The target is an acyl carrier protein from Bacillaceae: MNKNIKQKIDEILQEVFEIESVDESLLSRESNATWDSLKHLEIIMAIEEEFDIRFSAIEVTEVMNASDLYKIVEKKLYM

The starting binder is a 123-residue nanobody: QVQLQESGGGLVQAGDSLRLSCAASGRTSGVKAMGWFRQAPGKEREFVAASFSFNLMSDSVKGRFTISRNNAKNTVYLQMNSLKPEDTAVYYCVALESRNGGKKPSRRYLQYWGQGTQVTVSS

This is the structural model for those sequences.
Amino acid sequence: MNKNIKQKIDEILQEVFEIESVDESLLSRESNATWDSLKHLEIIMAIEEEFDIRFSAIEVTEVMNASDLYKIVEKKLYM
Amino acid sequence: QVQLQESGGGLVQAGDSLRLSCAASGRTSGVKAMGWFRQAPGKEREFVAASFSFNLMSDSVKGRFTISRNNAKNTVYLQMNSLKPEDTAVYYCVALESRNGGKKPSRRYLQYWGQGTQVTVSS
């Protein structure tokens, strides 16, 4: 895992959810009702701007937690 | 600083179509996404569709509704086909505006909501 990518994504998640740290086991769409559709859009848009990348519609629907974001972003930057 | 005006709601029969429009006015240059939510009586507001780098549709309306956006007019449209009684709701327009005005990558967005337009589908 590239620590710089993870750090930037965590900062985005901390700002969107107004939390001080990201707990990967608790911060998911399945276990966290505050991760609603609007926050999901905010997260995706913020990440696209931060890393200058584009998500596909399939990728957006597949993201369920912070770990999914790390994997997708790393893949798009270093494929 | 962004105002949203919905139009196009009304009373229709099951199987009919409606087209909703939402025009954004004011300082719209920072609006990155526009979309639609709906709220039926006694239920929570739910996502319907959004347009930003691509269009995203909820599973409940996929195949029946389509979203489009005219950036020159700062307007988003929701084409609703094959309407069902369960589509009855107040439909709200939402816009997401970049906080930083494009000076650097935005990490948070300001949310603007319309007053809503009623869609009623009778059987």

The site is mostly helical. On the target, L38, L41, I44 and M45 form a hydrophobic strip bordered by glutamates, among them E15, E42, E48 and E49. The nanobody's CDR3 lies over the acidic stretch around E15 and E42, while CDR2 reaches toward A57 and V60. CDR1 meets M45, and the framework covers S37 and L38. Residues are numbered sequentially along each chain, not by an antibody scheme.

All structures and effects here come from a prediction model, and real binding may differ. Each mutant is built on the running best and compared with it, beginning with the starting design.

## Mutant 1: S53→T + F54→Y

In CDR2, S53 hydrogen-bonds to the target's E48, and F54 rests against its A57 and V60. With both replacements, the complex is predicted to be less stable. Y54 extends its contacts to the target's F55 and S56, but T53 only grazes E48 and R54. The lost hydrogen bond may be the cost, though the two effects cannot be separated.

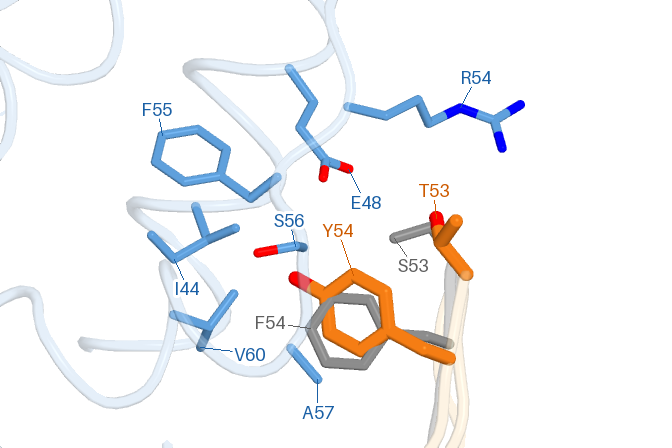
S53→T + F54→Y near the target's E48, A57 and V60, with old side chains in gray, new ones in orange and target residues in blue. Throughout, dashed lines are the polar contacts of just the one model drawn; the description keeps to bonds found in a majority of the models.

## Mutant 2: R108→S

R108 in CDR3 forms salt bridges with the target's E18 and E42, lies against E15 and V16, and hydrogen-bonds to the E15 backbone. The serine variant shows no gain and no loss in predicted binding, so the starting design stays. S108 keeps just a faint contact with E15. The contacts do not explain why giving up so much costs so little.

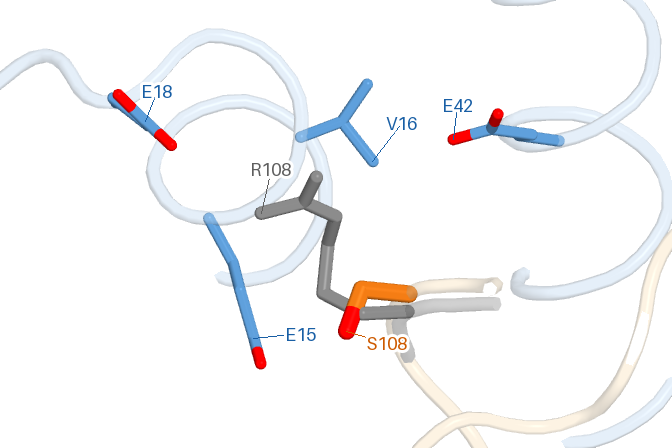
R108→S beside the target's E15, V16, E18 and E42.

## Mutant 3: R107→F

R107 in CDR3 makes salt bridges to the target's E11, E15 and E50 and also touches I12. Against the starting design, this mutant is predicted to be better, and it becomes the running best.

F107 lies across the target's E11, I12 and E15, with a backbone hydrogen bond to E15. Elsewhere in the loop, S106 trades its bond with E49 for one with E15, and Y109 gains a backbone bond to E42. Exposed salt bridges often contribute little, so a ring covering I12 and the glutamates' carbon stems may seat the loop better.

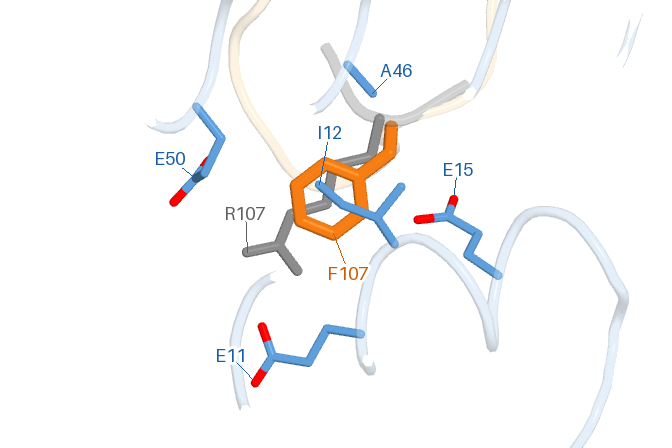
R107→F among the target's E11, I12, E15 and E50.

## Mutant 4: L96→V + P105→V

Both positions are in CDR3, where L96 contacts the target's L41 and M45 and P105 brushes its E15. Predicted engagement of the target falls sharply. The binder can no longer be placed reliably, so there are no new contacts to interpret. Valine may be too short to reach the hydrophobic strip, or losing proline may loosen the loop.

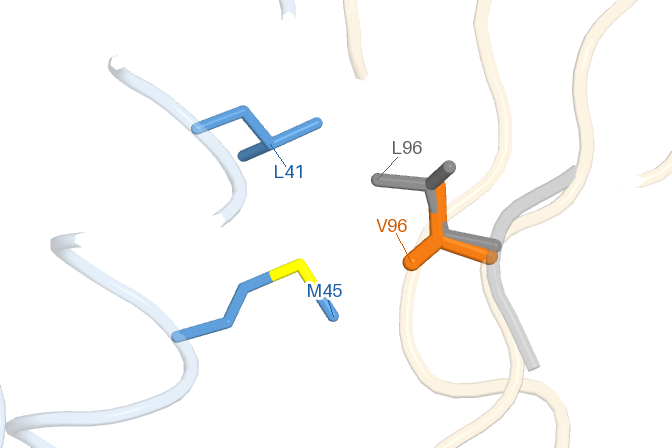
L96→V with the target's L41 and M45.

## Mutant 5: L56→V

L56 in CDR2 leans on the target's V60. For this replacement, predicted binding is lower. V56 loses V60 and only skims L41, and the binder's L96 also loses touch with L41. The shorter side chain probably cannot span the gap.

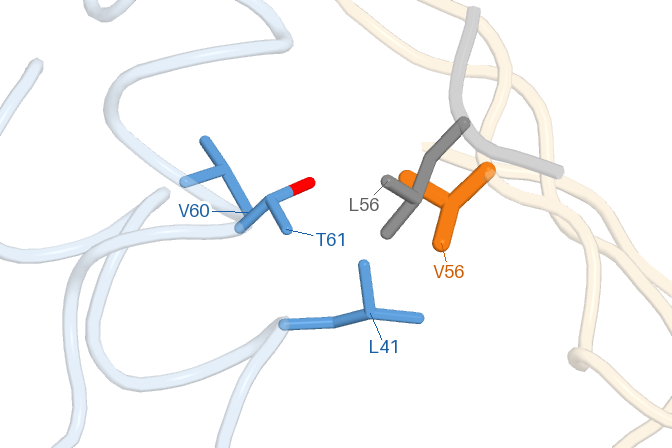
L56→V near the target's L41, V60 and T61.

## Mutant 6: F52→Y

F52 in CDR2 sits against the target's L41, M45 and E48. If it becomes tyrosine, the complex is expected to be about as stable as before, and the running best is unchanged. Y52 retains only the M45 contact. An aromatic ring on that methionine may be enough, with the hydroxyl adding no evident benefit.

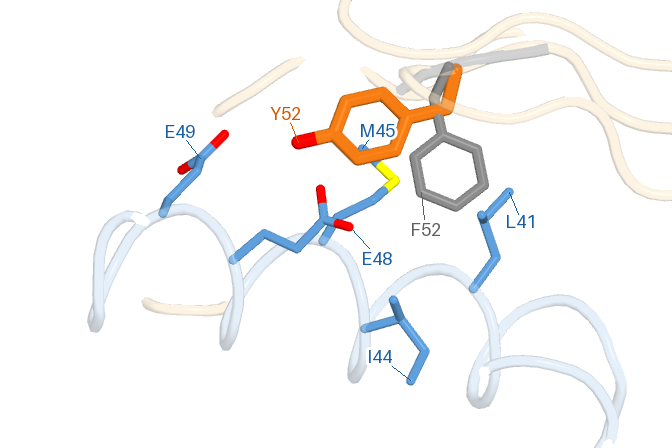
F52→Y facing the target's L41, M45 and E48.

## Mutant 7: G102→A + F107→H

In CDR3, G102 hardly reaches the target's E49, while F107 covers E11, I12 and E15. The pair neither helps nor hurts predicted binding and is not kept. A102 finds no lasting partner, and H107 preserves the I12 and E15 contacts, including the backbone bond. This suggests that another flat ring can do much the same job.

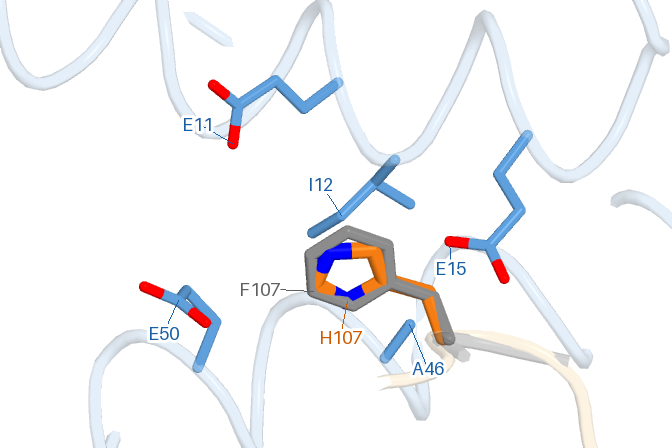
F107→H beside the target's E11, I12 and E15.

## Mutant 8: S106→A

S106 in CDR3 hydrogen-bonds to the target's E15. Compared with the running best, the alanine mutant is predicted to be worse. A106 bonds to the target's E49 through its backbone instead, and the backbone bonds from F107 to E15 and from Y109 to E42 disappear. The serine hydroxyl seems to help hold the whole segment in register.

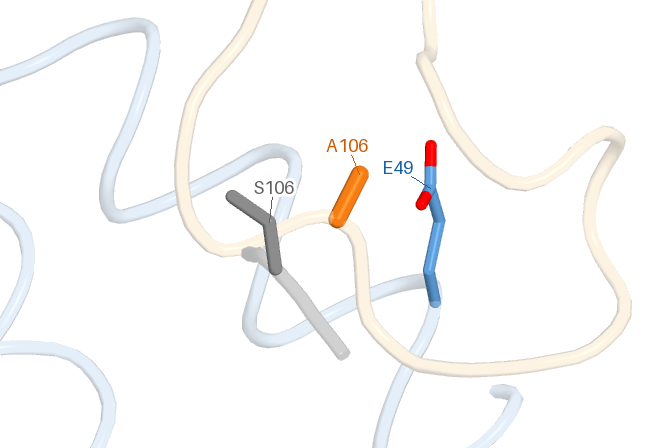
S106→A with the target's E49, the old binder overlaid on the new pose.

## Mutant 9: R108→G

In the running best, R108 lies along the target's E15, V16 and E42, with a salt bridge to E42. Modelled engagement weakens with glycine. G108 is left with a trace of E15 contact, and the bonds from S106 to E15 and from the Y109 backbone to E42 go too. Serine was tolerated here, so glycine's flexibility may be to blame, or the arginine may matter more now that F107 is present.

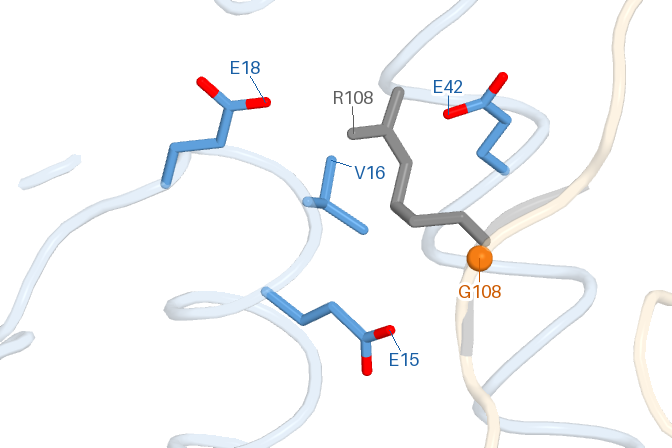
R108→G near the target's E15, V16, E18 and E42.

## Mutant 10: L56→Y

This replacement puts a large ring where the binder's L56 meets the target's V60. Binding is predicted to drop. Y56 reaches both L41 and V60, yet CDR3 loses its backbone bonds to E15 and E42. The extra bulk may shift the binder, and with valine also faring worse, leucine looks like a good match for the space.

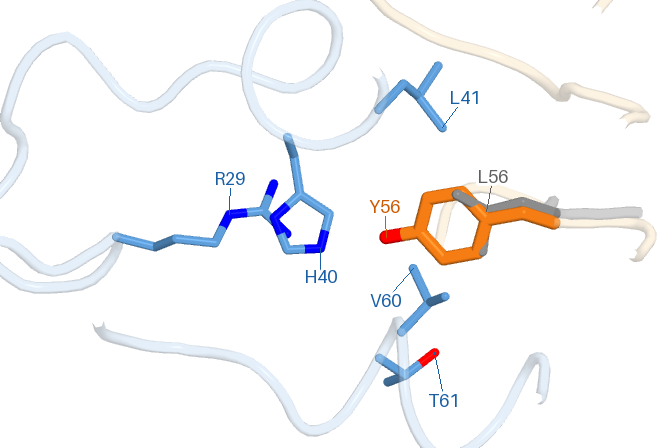
L56→Y near the target's H40, L41, V60 and T61.

## Mutant 11: F52→L + S53→A

F52 touches the target's L41, M45 and E48, and S53 hydrogen-bonds to E48. With both changed, a less stable complex is expected. L52 still meets L41 and M45, and A53 touches the target's R54, but neither holds E48. R108 also swaps its E42 salt bridge for one with E18. Losing the serine's bond would fit mutant 1, although losing the ring could matter as well.

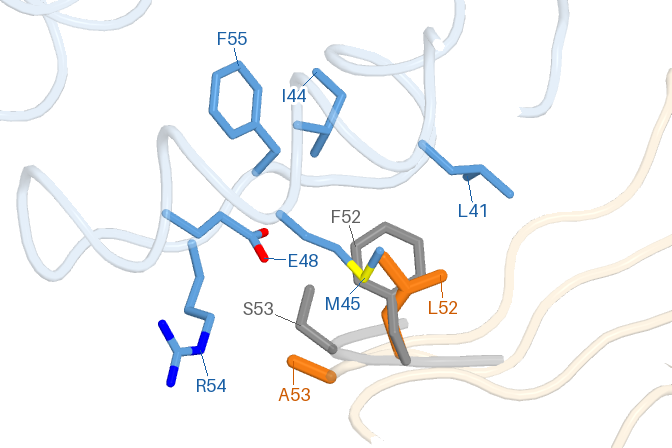
F52→L + S53→A by the target's L41, M45, E48 and R54.

## Mutant 12: R108→L + Y109→V

R108 pairs with the target's E42, while Y109 stretches over E42, M45, A46 and E49, making hydrogen bonds along that helix. The double mutant is predicted to bind less well. L108 has no stable contact, and V109 reaches only E42 and M45. S53 and S106 lose their hydrogen bonds too. Reduced coverage of the helix is a plausible cause, but either replacement could be responsible.

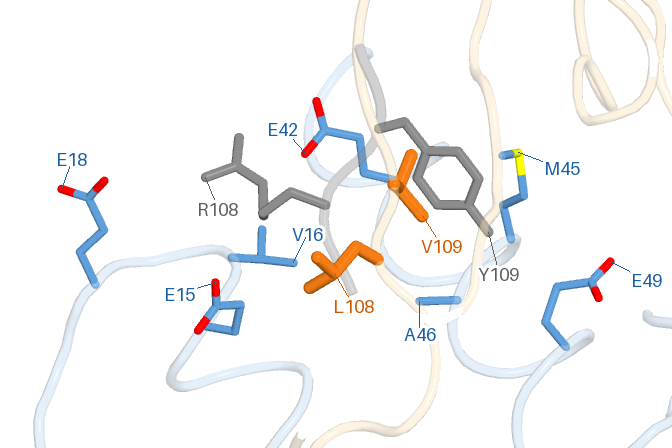
R108→L + Y109→V with the target's E15, E42, M45, A46 and E49.

## Mutant 13: S106→T

Threonine adds a methyl group to the binder's S106, which bonds to the target's E15. The prediction puts this mutant below the running best. T106 loses E15 and only brushes A46 and E49, and the backbone bonds of F107 and Y109 vanish as they did with alanine. A hydroxyl alone is apparently insufficient, perhaps because branching changes where it can point.

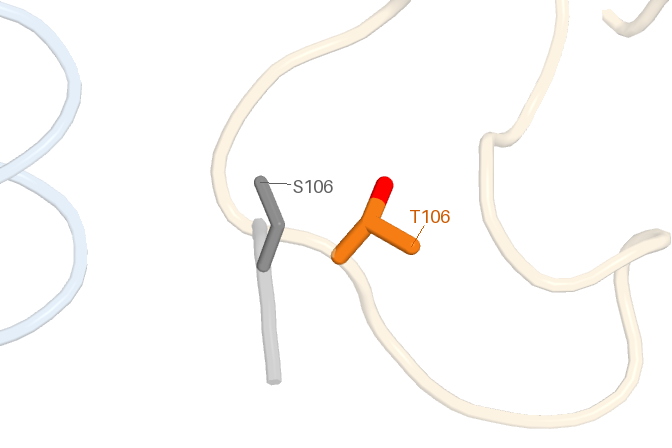
S106→T with the old binder overlaid on the new pose and no target residue near enough to draw.

## Mutant 14: K32→R

K32 in CDR1 rests on the target's M45. With arginine, predicted engagement holds about steady, and K32 stays. R32 turns to the target's E49 and forms a salt bridge. That gain may simply offset leaving M45.

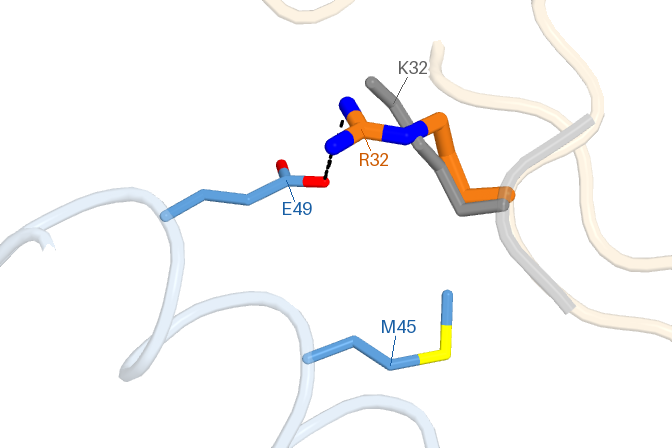
K32→R with the target's M45 and E49.

## Mutant 15: S98→A + R108→W

In CDR3, S98 is at the edge of contact with the target's E49, and R108 spans E15, V16 and E42. For this pair, expected binding is lower. A98 has no consistent partner, and W108 touches only E15. The hydrogen bonds from S106, the F107 backbone and the Y109 backbone are lost. Tryptophan may crowd the loop out of position, though S98→A could contribute.

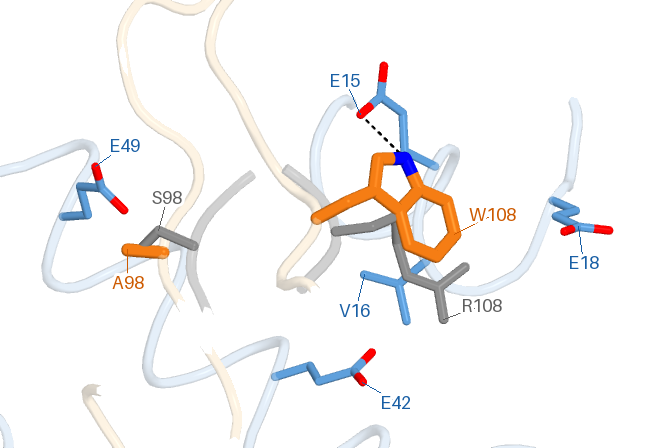
S98→A + R108→W near the target's E15, V16, E42 and E49.

## Mutant 16: K32→V

Here the binder's K32, in contact with the target's M45, becomes short and uncharged. The complex is predicted to lose stability. V32 still touches M45, but R108 loses V16 and its salt bridge to E42. Since arginine was tolerated, a long, positive side chain may suit this acidic neighborhood.

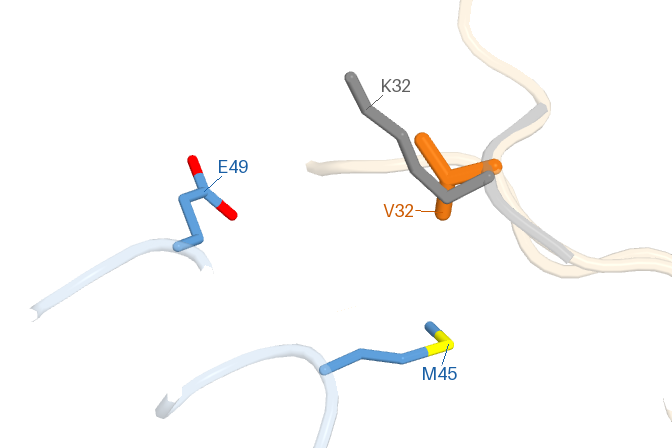
K32→V next to the target's M45 and E49.

## Mutant 17: N55→F + S106→H

The binder's N55, in CDR2, just grazes the target's A57, and S106 bonds to its E15. This variant is expected to bind more weakly. F55 makes no closer contact than the asparagine did, and H106 loses the hydrogen bond. That agrees with the other replacements of S106, although N55→F is not tested alone.

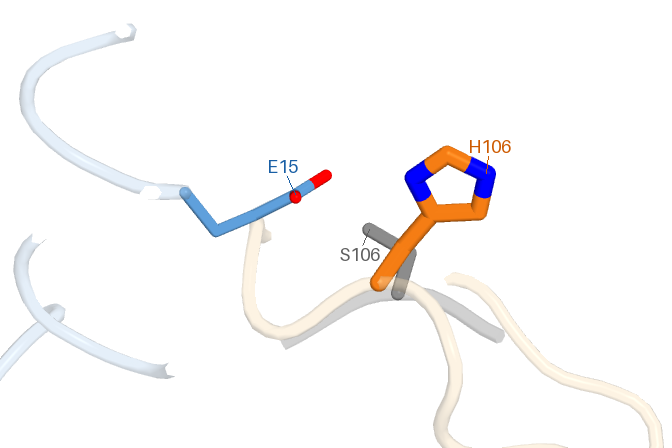
S106→H beside the target's E15.

## Mutant 18: F54→L

F54 in CDR2 lies against the target's A57 and V60. With leucine, the prediction improves, and this mutant becomes the running best, carrying F107 with it. L54 settles against the target's S56 and A57, while the binder's K32 loses its M45 contact. A smaller hydrophobic side chain may fit this edge of the site more easily, though the contacts show no obvious gain.

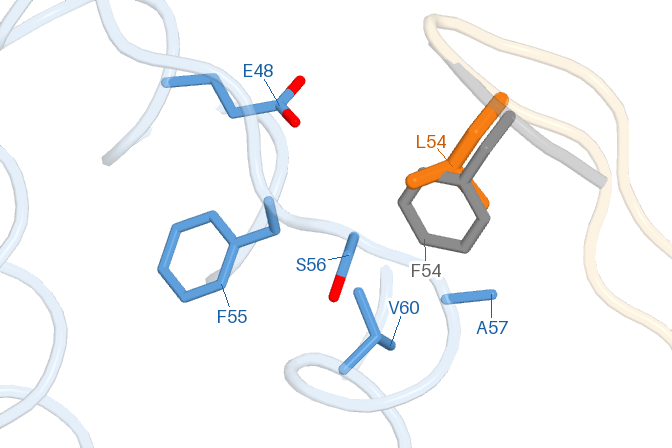
F54→L near the target's S56, A57 and V60.

## Mutant 19: A33→L + Y109→F

A33 in CDR1 touches the target's M45. Y109 covers E42, M45 and A46, with a hydrogen bond to E49 and a backbone bond to E42. Predicted engagement strengthens, and both replacements are kept.

L33 reaches L41 as well as M45. F109 gives up the hydrogen bond to E49 but still lies against it, and keeps the other contacts. The binder's K32 returns to M45, and its framework F47 gains L41. Fuller burial of the hydrophobic strip is the likely benefit, but neither replacement can be credited alone.

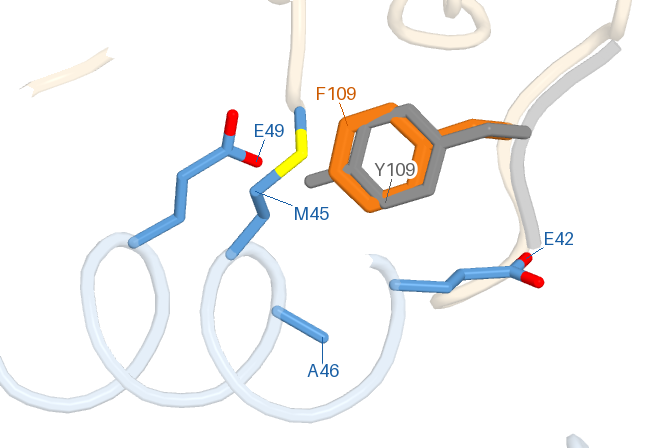
Y109→F along the target's E42, M45, A46 and E49.

## The resulting design

The best design overall carries A33→L + F54→L + R107→F + Y109→F. It is predicted to bind far better than the start, with a confidently modelled interface.

Its sequence is: QVQLQESGGGLVQAGDSLRLSCAASGRTSGVKLMGWFRQAPGKEREFVAASFSLNLMSDSVKGRFTISRNNAKNTVYLQMNSLKPEDTAVYYCVALESRNGGKKPSFRFLQYWGQGTQVTVSS

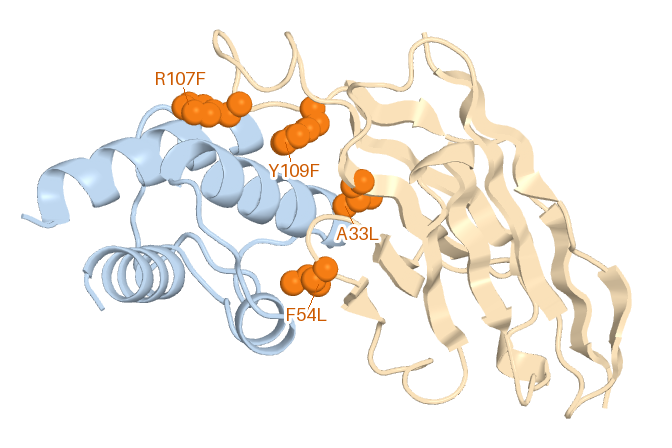
The whole final complex, with the target in pale blue, the binder in pale orange and the changed side chains as orange spheres.

## What this target wants

The predictions favor hydrophobic cover over the target's L38, L41 and M45, supplied by the binder's L33, F52, L96 and F109 with help from the framework. Tyrosine also serves at 52. Near the target's A57 and V60, medium-sized leucines are favored at binder positions 54 and 56.

Despite the acidic surface, positive charge is not preferred everywhere. Binder position 107 does better with a ring over the target's I12 and E15. A long, basic residue is favored at 32, and arginine is the safest choice at 108, although serine was tolerated there in the starting design. Small serines at 106 and, less certainly, 53 appear to anchor the loops to the target's E15 and E48.

The predictions argue against replacing S106, putting valine at 32, using valine or tyrosine at 56, or putting glycine at 108. Paired replacements also cast doubt on leucine or tryptophan at 108 and valine at 109. Above all, they warn against changing L96 and P105 to valine together.